The site on this helix-turn-helix domain-containing protein from Treponema poses a mixed chemical problem: an antibody Fv must cover hydrophobic side chains on loops while accommodating exposed backbone and nearby charges of both signs. All structures and changes in binding here are computed, not measured.

Target: MAVQFFSSDEIAERANVSRSAVLKWACNNDVGFLGKGVRKTYVFTEEDYERFLKRPKPGKRAKTVDNS

Starting Fv: VH: EVQLVQSGAEVKKPGESLKISCKGSGYTSTSYLIGWVRQMPGKGLEWMGIIYTHNDATRYSPSFQGQVTISADKSITTAYLQWSSLKASDTAMYYCARNPEDDGFELAYWGQGTLVTVSS VL: DIVMTQTPLSSPVTLGQPASISCRSSQSLLNSKGNNALSWLQQRPGQPPRLLIYKASNRFSGVPDRFSGSGAGTDFTLKISRVEAEDVGVYYCMQSLQFPQTFGGGTKVEIK

In silico complex, binder last:
């Protein structure tokens, strides 16, 4: 059963949001990744993208700032 | 270090099924990407698709969507490329490749290739 | 899909002389982490592709320092400072910013 995935750059483009907003959300929301240490390459599923679209917005305190 | 060893050459007839394999060794990462690339005789490289072995999520090139199936068995560090019904136009060299041990989506480590010949 | 265009199609070179290969993408390859998602691959006759350069300018492990990559955004160059006999083959650029990933058409380097 194939599950499609997306890069964080694809998510930012499709959702029309900043790259840093996507990375910041991903690091706090259990998104799969590649790499070691703090600079991860995230692998978003369709379900992750749906969760991102439904994220709490404006007035919410920002989570951890990403290094992108 | 990181090595990818592919299954041997195949000679098939149109309509037959086929599953070729790509076995990895020397990995330090527990989750990784395996991509498949076609090279038709005398032609360039064509990206077919990729699988993320953590959750088996895939992406296919539109040209190959529905034409092949990419799968993996993480327990034996092996990825597969599969046809349900081969065509003569599937005659080509097929490479598997893996992303780097650090971050990134680039295809860093390459298998030796599997030649698939489909003829009547 | 991001279209990758390589020039020249063929580059005959005298041994010991430099070679330069160009790759242009249909859109910027700069990713959210500040890297250009551009790789250079070498394919010697009868062999699988081999990664030479990643993130536009980083040499992969085991790659001689006569190979260098440069460029950013949409325009990238691979240079071989002094061509040797073992450098004969086809060179491909490849983008890994978006899926599907895509390759350039290749540049054949040969000794004249």
């Amino acid at each position: 059963m194939a599950v499609q995935f997306f890069s964080s750059d694809e998510i930012a483009e499709r959702a029309n949001v900043s790259r840093s907003a996507v990375l910041k959300w991903a690091c706090n929301n259990d998104v799969g990744f590649l790499g070691k240490g703090v600079r991860k390459t995230y692998v978003f599923t369709e379900e992750d993208y749906e969760r991102f679209l439904k994220r709490p917005k404006p007035g919410k305190r920002a989570k951890t700032v990403d290094n992108s | 270090e990181v090595q990818l060893v592919q299954s041997g050459a195949e000679v098939k007839k149109p309509g037959e099924s086929l599953k070729i394999s790509c076995k990895g060794s020397g990995y330090t990462s527990t989750s990784y990407l395996i991509g498949w690339v076609r090279q038709m005789p005398g032609k360039g490289l064509e990206w077919m698709g990729i699988i993320y072995t953590h959750n088996d999520a895939t992406r296919y090139s539109p040209s190959f969507q529905g034409q092949v199936t990419i799968s993996a068995d993480k327990s034996i560090t092996t990825a597969y490329l599969q046809w349900s019904s081969l065509k003569a136009s599937d005659t080509a060299m097929y490479y598997c490749a893996r992303n780097p041990e650090d971050d990134g989506f680039e295809l860093a480590y390459w298998g030796q290739g599997t030649l698939v010949t489909v003829s009547s | 899909d991001i279209v990758m265009t390589q020039t020249p199609l063929s580059s005959p070179v005298t041994l010991g002389q430099p070679a330069s290969i160009s790759c242009r993408s249909s859109q910027s390859l700069l990713n959210s982490k500040g890297n250009n998602a551009l790789s250079w691959l070498q394919q010697r006759p009868g062999q699988p592709p081999r990664l030479l350069i990643y993130k536009a300018s980083n040499r992969f492990s085991g790659v001689p320092d006569r190979f260098s990559g440069s460029g950013a955004g949409t325009d990238f160059t691979l240079k071989i400072s002094r061509v040797e006999a073992e450098d004969v083959g086809v060179y491909y650029c490849m983008q890994s910013l978006q899926f599907p990933q895509t390759f350039g058409g290749g540049t054949k380097v040969e000794i004249k």

Numbering is sequential along each chain. Binder residues are marked VH or VL; unmarked residues are the target's. Initially, CDR-H2 and CDR-L3 gather around F5, CDR-H3 meets L34 and T41, and CDR-L1 reaches D9, R19 and R39. Each trial modifies the best design so far, the incumbent.

## Trial 1: VH 29 and 105

After S to G at VH position 29 and F to W at VH position 105, the binder is predicted to bind more tightly. VH W105 keeps the phenylalanine's contacts with S7, L34 and T41 and adds F5 and V43, while VH 29 loses only a glancing contact with K36. The larger ring plausibly outweighs several hydrogen bonds lost elsewhere, though neither replacement is isolated. Both are carried forward.

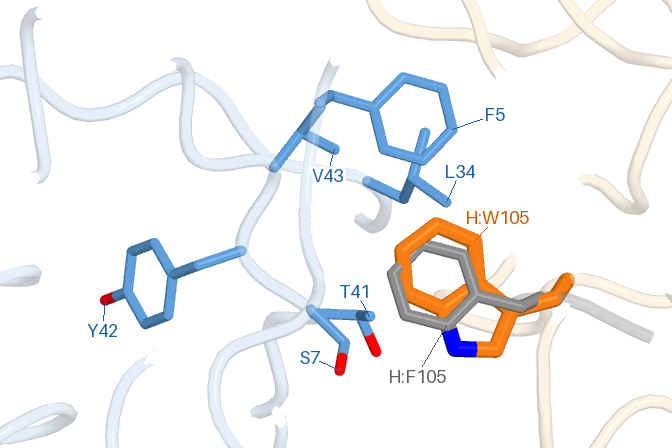
F to W at VH position 105, old side chain gray and new orange, with target F5, S7, L34, T41 and V43 in blue. Throughout, dashed lines are the polar contacts of just the one model drawn; a bond that most other predictions lack is treated as absent in the text.

## Trial 2: VH 33 and 99

The predicted verdict on L to R at VH position 33 and N to R at VH position 99 is greatly reduced binding. In the incumbent, VH L33 lies against F5 and L34, and VH N99 grazes L34. The variant cannot be placed reliably, but two charges probably suit this hydrophobic patch poorly.

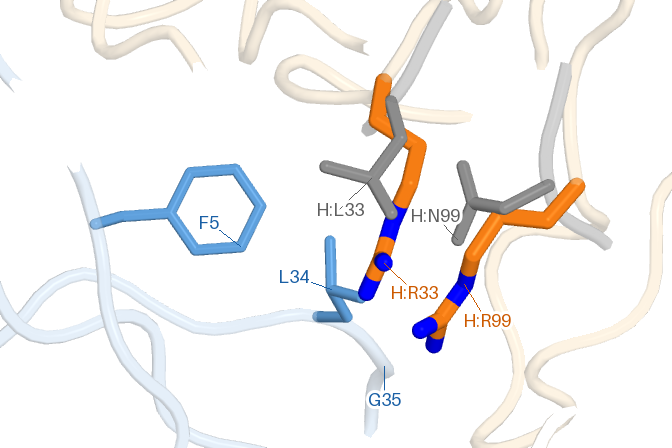
Arginines at VH 33 and 99, overlaid on the earlier pose near F5, L34 and G35.

## Trial 3: VH 59 and VL 32

For predicted binding, R to G at VH position 59 with S to E at VL position 32 is severely detrimental. VH R59 covers Q4 and F5, hydrogen-bonds to the F5 backbone and forms a salt bridge with E10; VL S32 hydrogen-bonds to R19. Glycine cannot supply the arginine's interactions, although without a dependable model of the variant the blame stays unassigned.

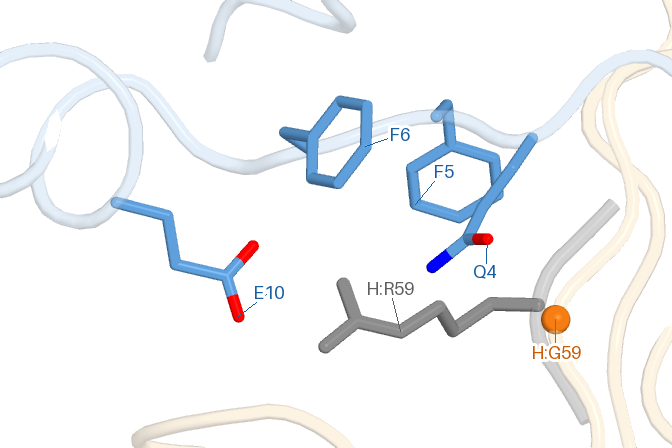
R to G at VH position 59, overlaid on the earlier pose near Q4, F5 and E10.

## Trial 4: VH 31

S to R at VH position 31 is classed as affinity-enhancing in the prediction. The serine only brushes F33 and L34, whereas arginine settles against F33, probably because its long side chain can cover more of the aromatic residue. This variant becomes the incumbent.

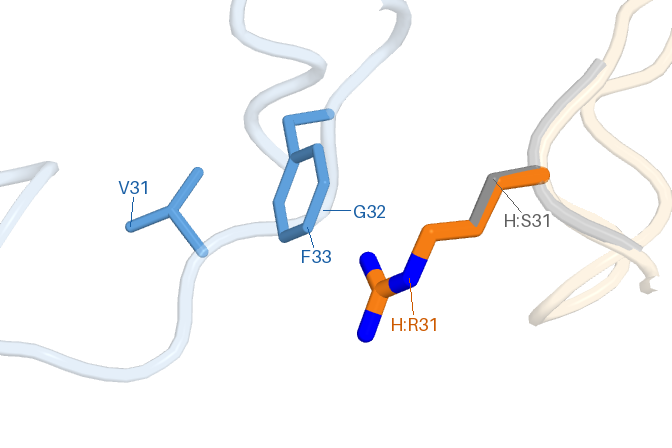
S to R at VH position 31, beside V31, G32 and F33.

## Trial 5: VH 31 and 58

According to the model, R to L at VH position 31 with T to V at VH position 58 likely diminishes binding sharply. Leucine still contacts F33. VH T58 pairs backbone to backbone with V3 and F5, but valine retains only the V3 bond. Weaker pairing, the missing arginine or both may be responsible.

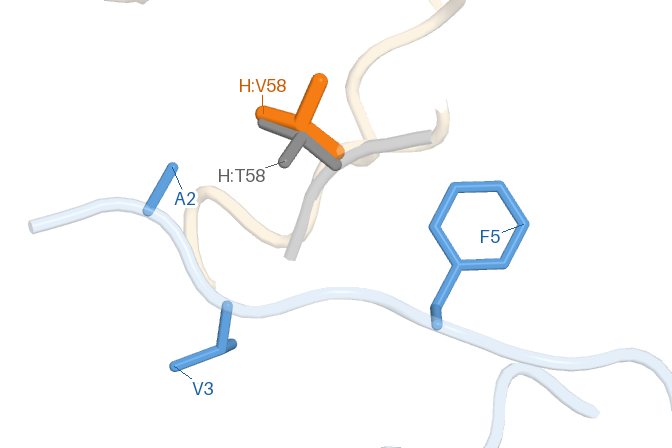
T to V at VH position 58, alongside A2, V3 and F5.

## Trial 6: VH 56 and VL 33

After D to N at VH position 56 and K to E at VL position 33, tighter binding is predicted. VH 56 remains at the margin of V3. VL 33 exchanges a hydrogen bond to T41 for a salt bridge with R19, which loses its bond to VL S32. Charge complementarity is the likelier explanation, but the replacements are tested, and retained, together.

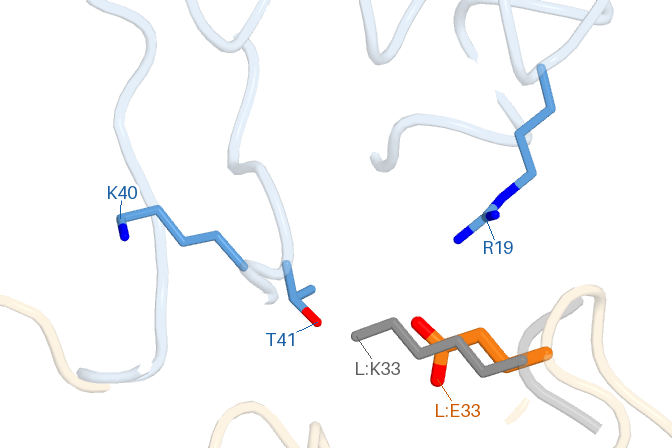
K to E at VL position 33, with R19, K40 and T41.

## Trial 7: VH 57 and 105

The computed verdict on A to L at VH position 57 and W to V at VH position 105 is much weaker binding. Valine scarcely reaches the surface that tryptophan covers. VH 57 trades V3 for Q4, and VH T58 loses its backbone bond to V3. Both an unfilled space and crowding are plausible.

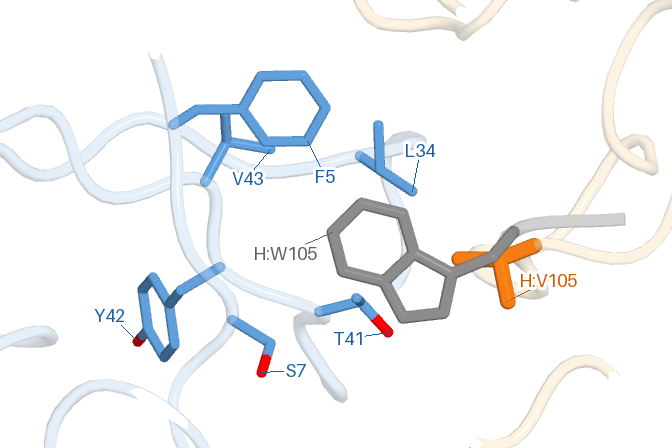
W to V at VH position 105, facing F5, S7, L34 and T41.

## Trial 8: VH 105

As far as modelled binding goes, W to Y at VH position 105 is strongly detrimental. Tyrosine keeps S7, L34 and T41 and adds a hydrogen bond to the Y42 backbone, but loses F5, while VH D103 also sheds contacts. The new bond apparently cannot substitute for the indole's breadth.

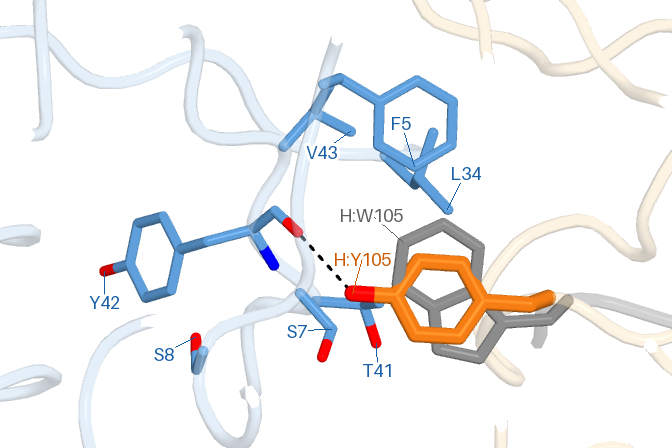
W to Y at VH position 105, with F5, S7, L34, T41 and Y42.

## Trial 9: VL 99

F to V at VL position 99 is predicted to be strongly affinity-reducing. Phenylalanine rests against F5, whereas valine makes no lasting target contact. The shorter side chain presumably leaves that side of the ring uncovered.

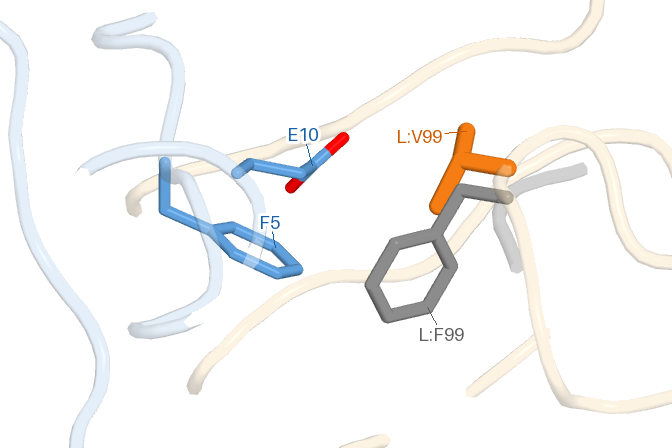
F to V at VL position 99, near F5 and E10.

## Trial 10: VH 59 and 101

In the model, R to W at VH position 59 with E to Y at VH position 101 greatly diminishes binding. Tryptophan still covers Q4 and F5 but forfeits the E10 salt bridge and the bond to the F5 backbone. VH Y101 gains packing against K36, while other packing is lost. Bulk seems a poor substitute for the arginine's polar interactions, though the tyrosine may share the blame.

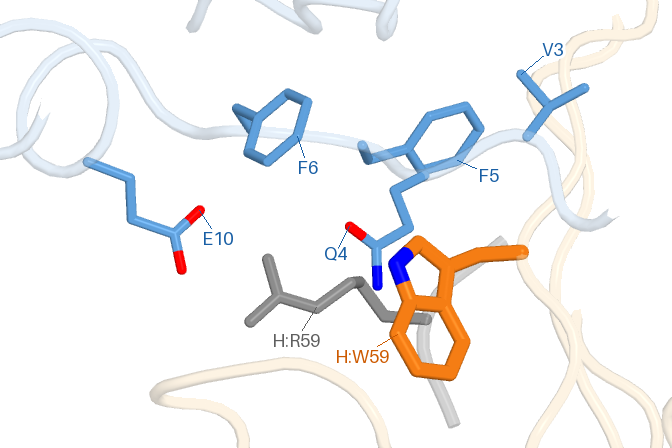
R to W at VH position 59, with Q4, F5 and E10.

## Trial 11: VH 56 and 58

After N to I at VH position 56 and T to V at VH position 58, the binder is expected to bind more loosely. Both new side chains contact A2, and the backbone pairing survives. VH D103 loses L34, but the contacts offer no clear explanation.

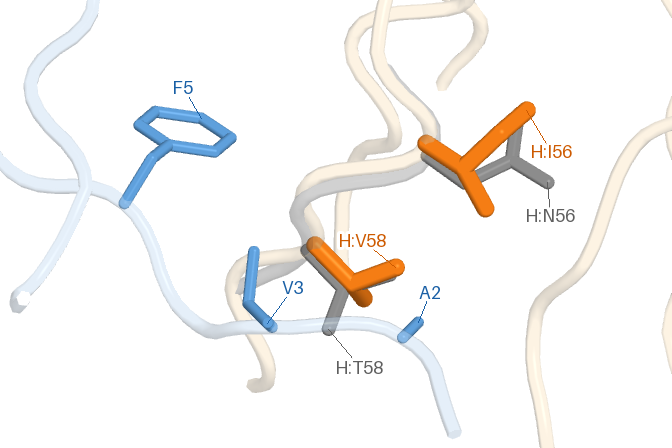
Isoleucine at VH 56 and valine at VH 58, beside A2, V3 and F5.

## Trial 12: VH 56 and 103

The predicted verdict on N to G at VH position 56 and D to T at VH position 103 is essentially unchanged binding. VH 56 stays peripheral, and threonine gives up the aspartate's L34 contact and hydrogen bonds to T41. Those bonds may barely repay the cost of desolvating a carboxylate. The incumbent stays.

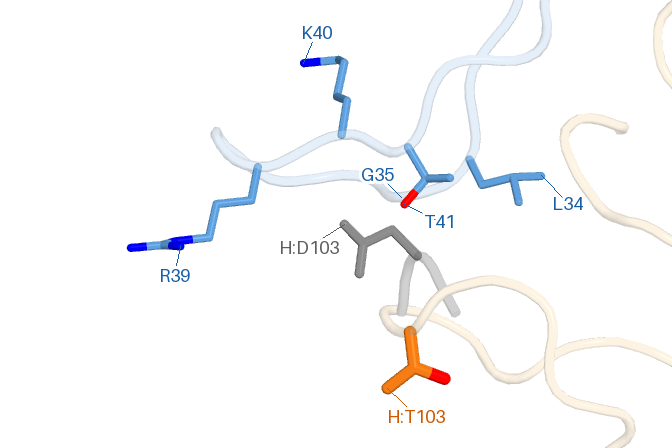
D to T at VH position 103, near L34, R39 and T41.

## Trial 13: VH 50 and 103

For computed binding, I to V at VH position 50 with D to Y at VH position 103 is beneficial. Valine preserves the F5 contact. Tyrosine leaves L34 and T41 to lie along R39 and K40, hydrogen-bonding to R39, and VH W105 picks up V43. An aromatic ring may suit those long basic side chains, although valine could also contribute. Both join the incumbent.

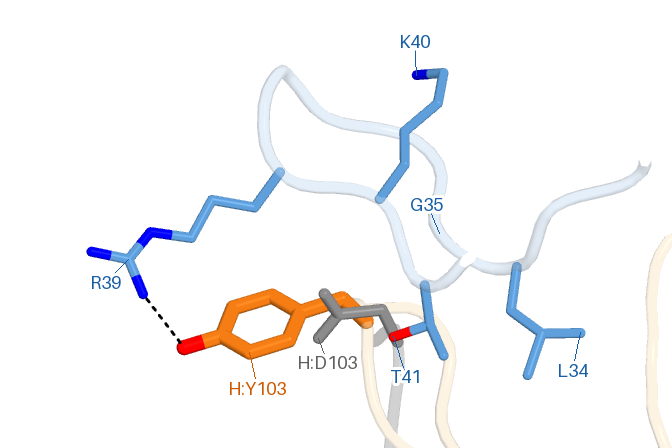
D to Y at VH position 103, with L34, R39, K40 and T41.

## Trial 14: VH 52 and 103

Y to L at VH position 52 with Y to T at VH position 103 is computed to be strongly affinity-reducing. Leucine keeps L34 and V43 and reaches F5, but loses G32 and F33, including the bond to the F33 backbone. Threonine abandons R39 and K40, and the VH T58 pairing frays. New CDR-H1 hydrogen bonds apparently fail to compensate.

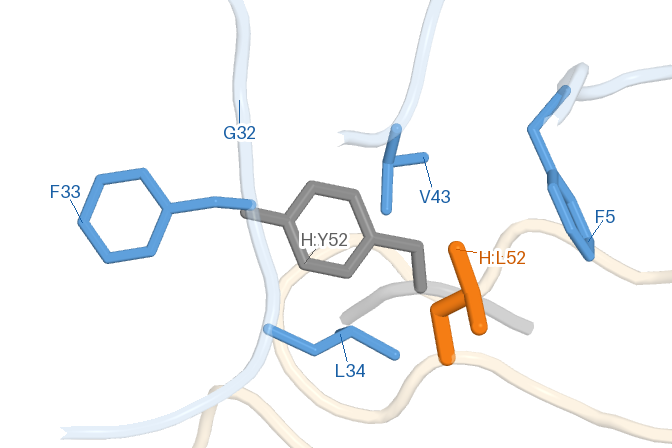
Y to L at VH position 52, among F5, G32, F33, L34 and V43.

## Trial 15: VH 101 and 103

By the model's account, E to G at VH position 101 with Y to W at VH position 103 likely has little effect on binding. Tryptophan stays against R39, but the K40 contact and hydrogen bonds to R39 and K36 disappear. New VH R31 contacts with L34 and G35 may offset this. Neither replacement is kept.

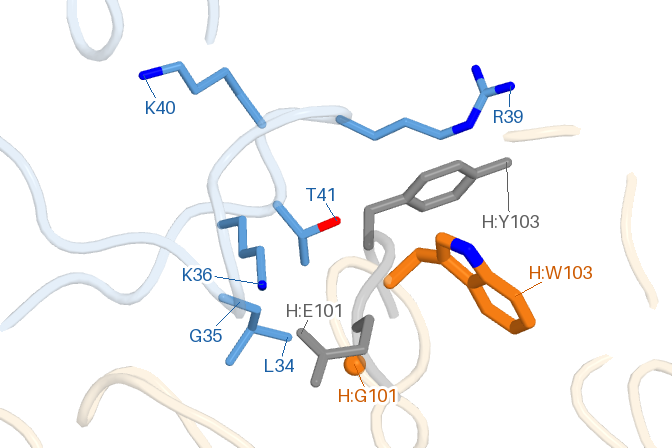
Glycine at VH 101 and tryptophan at VH 103, near G35, K36, R39 and K40.

## Trial 16: VL 32 and 99

After S to K at VL position 32 and F to M at VL position 99, looser binding is predicted. Lysine loses the serine's hydrogen bond to D9 and puts a positive charge beside R19. Methionine still reaches F5, though without a ring. Either change could account for the decline.

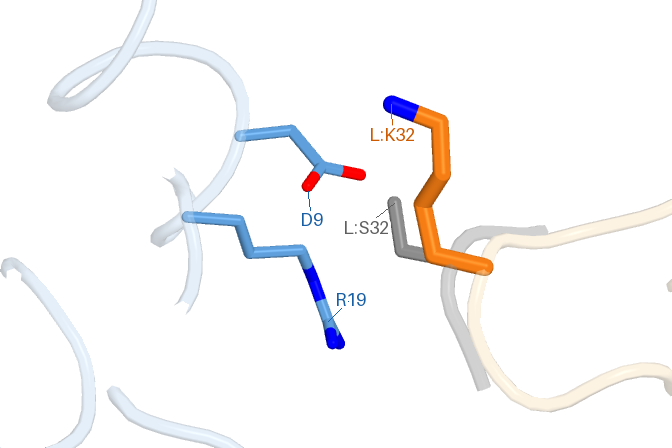
S to K at VL position 32, with D9 and R19.

## Trial 17: VH 31 and 104

The modelled verdict on R to Y at VH position 31 and G to S at VH position 104 is reduced binding. Tyrosine maintains the F33 contact. Serine loses the glycine's backbone bond to T41, although VH Y103 gains one. The loop may need glycine's flexibility, but the contacts leave the cause open.

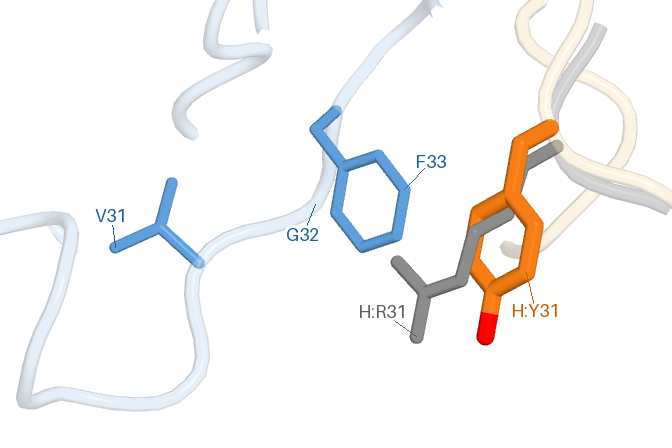
R to Y at VH position 31, beside V31, G32 and F33.

## What the target wants

The best design overall comes from trial 13 and is predicted to bind far better than the start. It carries VH G29, VH R31, VH V50, VH N56, VH Y103, VH W105 and VL E33.

Final Fv: VH: EVQLVQSGAEVKKPGESLKISCKGSGYTGTRYLIGWVRQMPGKGLEWMGVIYTHNNATRYSPSFQGQVTISADKSITTAYLQWSSLKASDTAMYYCARNPEDYGWELAYWGQGTLVTVSS VL: DIVMTQTPLSSPVTLGQPASISCRSSQSLLNSEGNNALSWLQQRPGQPPRLLIYKASNRFSGVPDRFSGSGAGTDFTLKISRVEAEDVGVYYCMQSLQFPQTFGGGTKVEIK

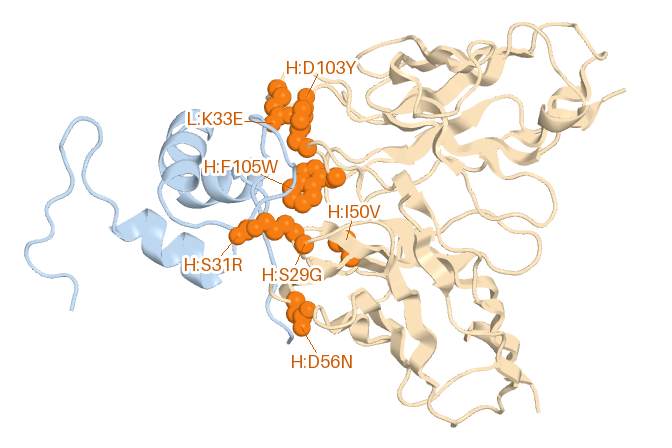
The final complex, target pale blue and binder pale orange, with side chains that differ from the start as orange spheres.

The predictions favor a hydrophobic enclosure for F5 and L34. Single replacements support tryptophan at VH 105 and phenylalanine at VL 99, along with arginine at VH 31 against F33. Paired replacements suggest, less firmly, keeping VH L33, VH Y52, small VH A57 and flexible VH G104, with VH T58 pairing along the target backbone.

Around this core they favor complementary polar groups: VH R59 for E10, VL E33 for R19 and VL S32 for D9, with an aromatic at VH 103 against R39. They disfavor smaller side chains at VH 105 and VL 99 and, on paired evidence only, arginines in the hydrophobic patch, valine at VH 58 and lysine beside R19.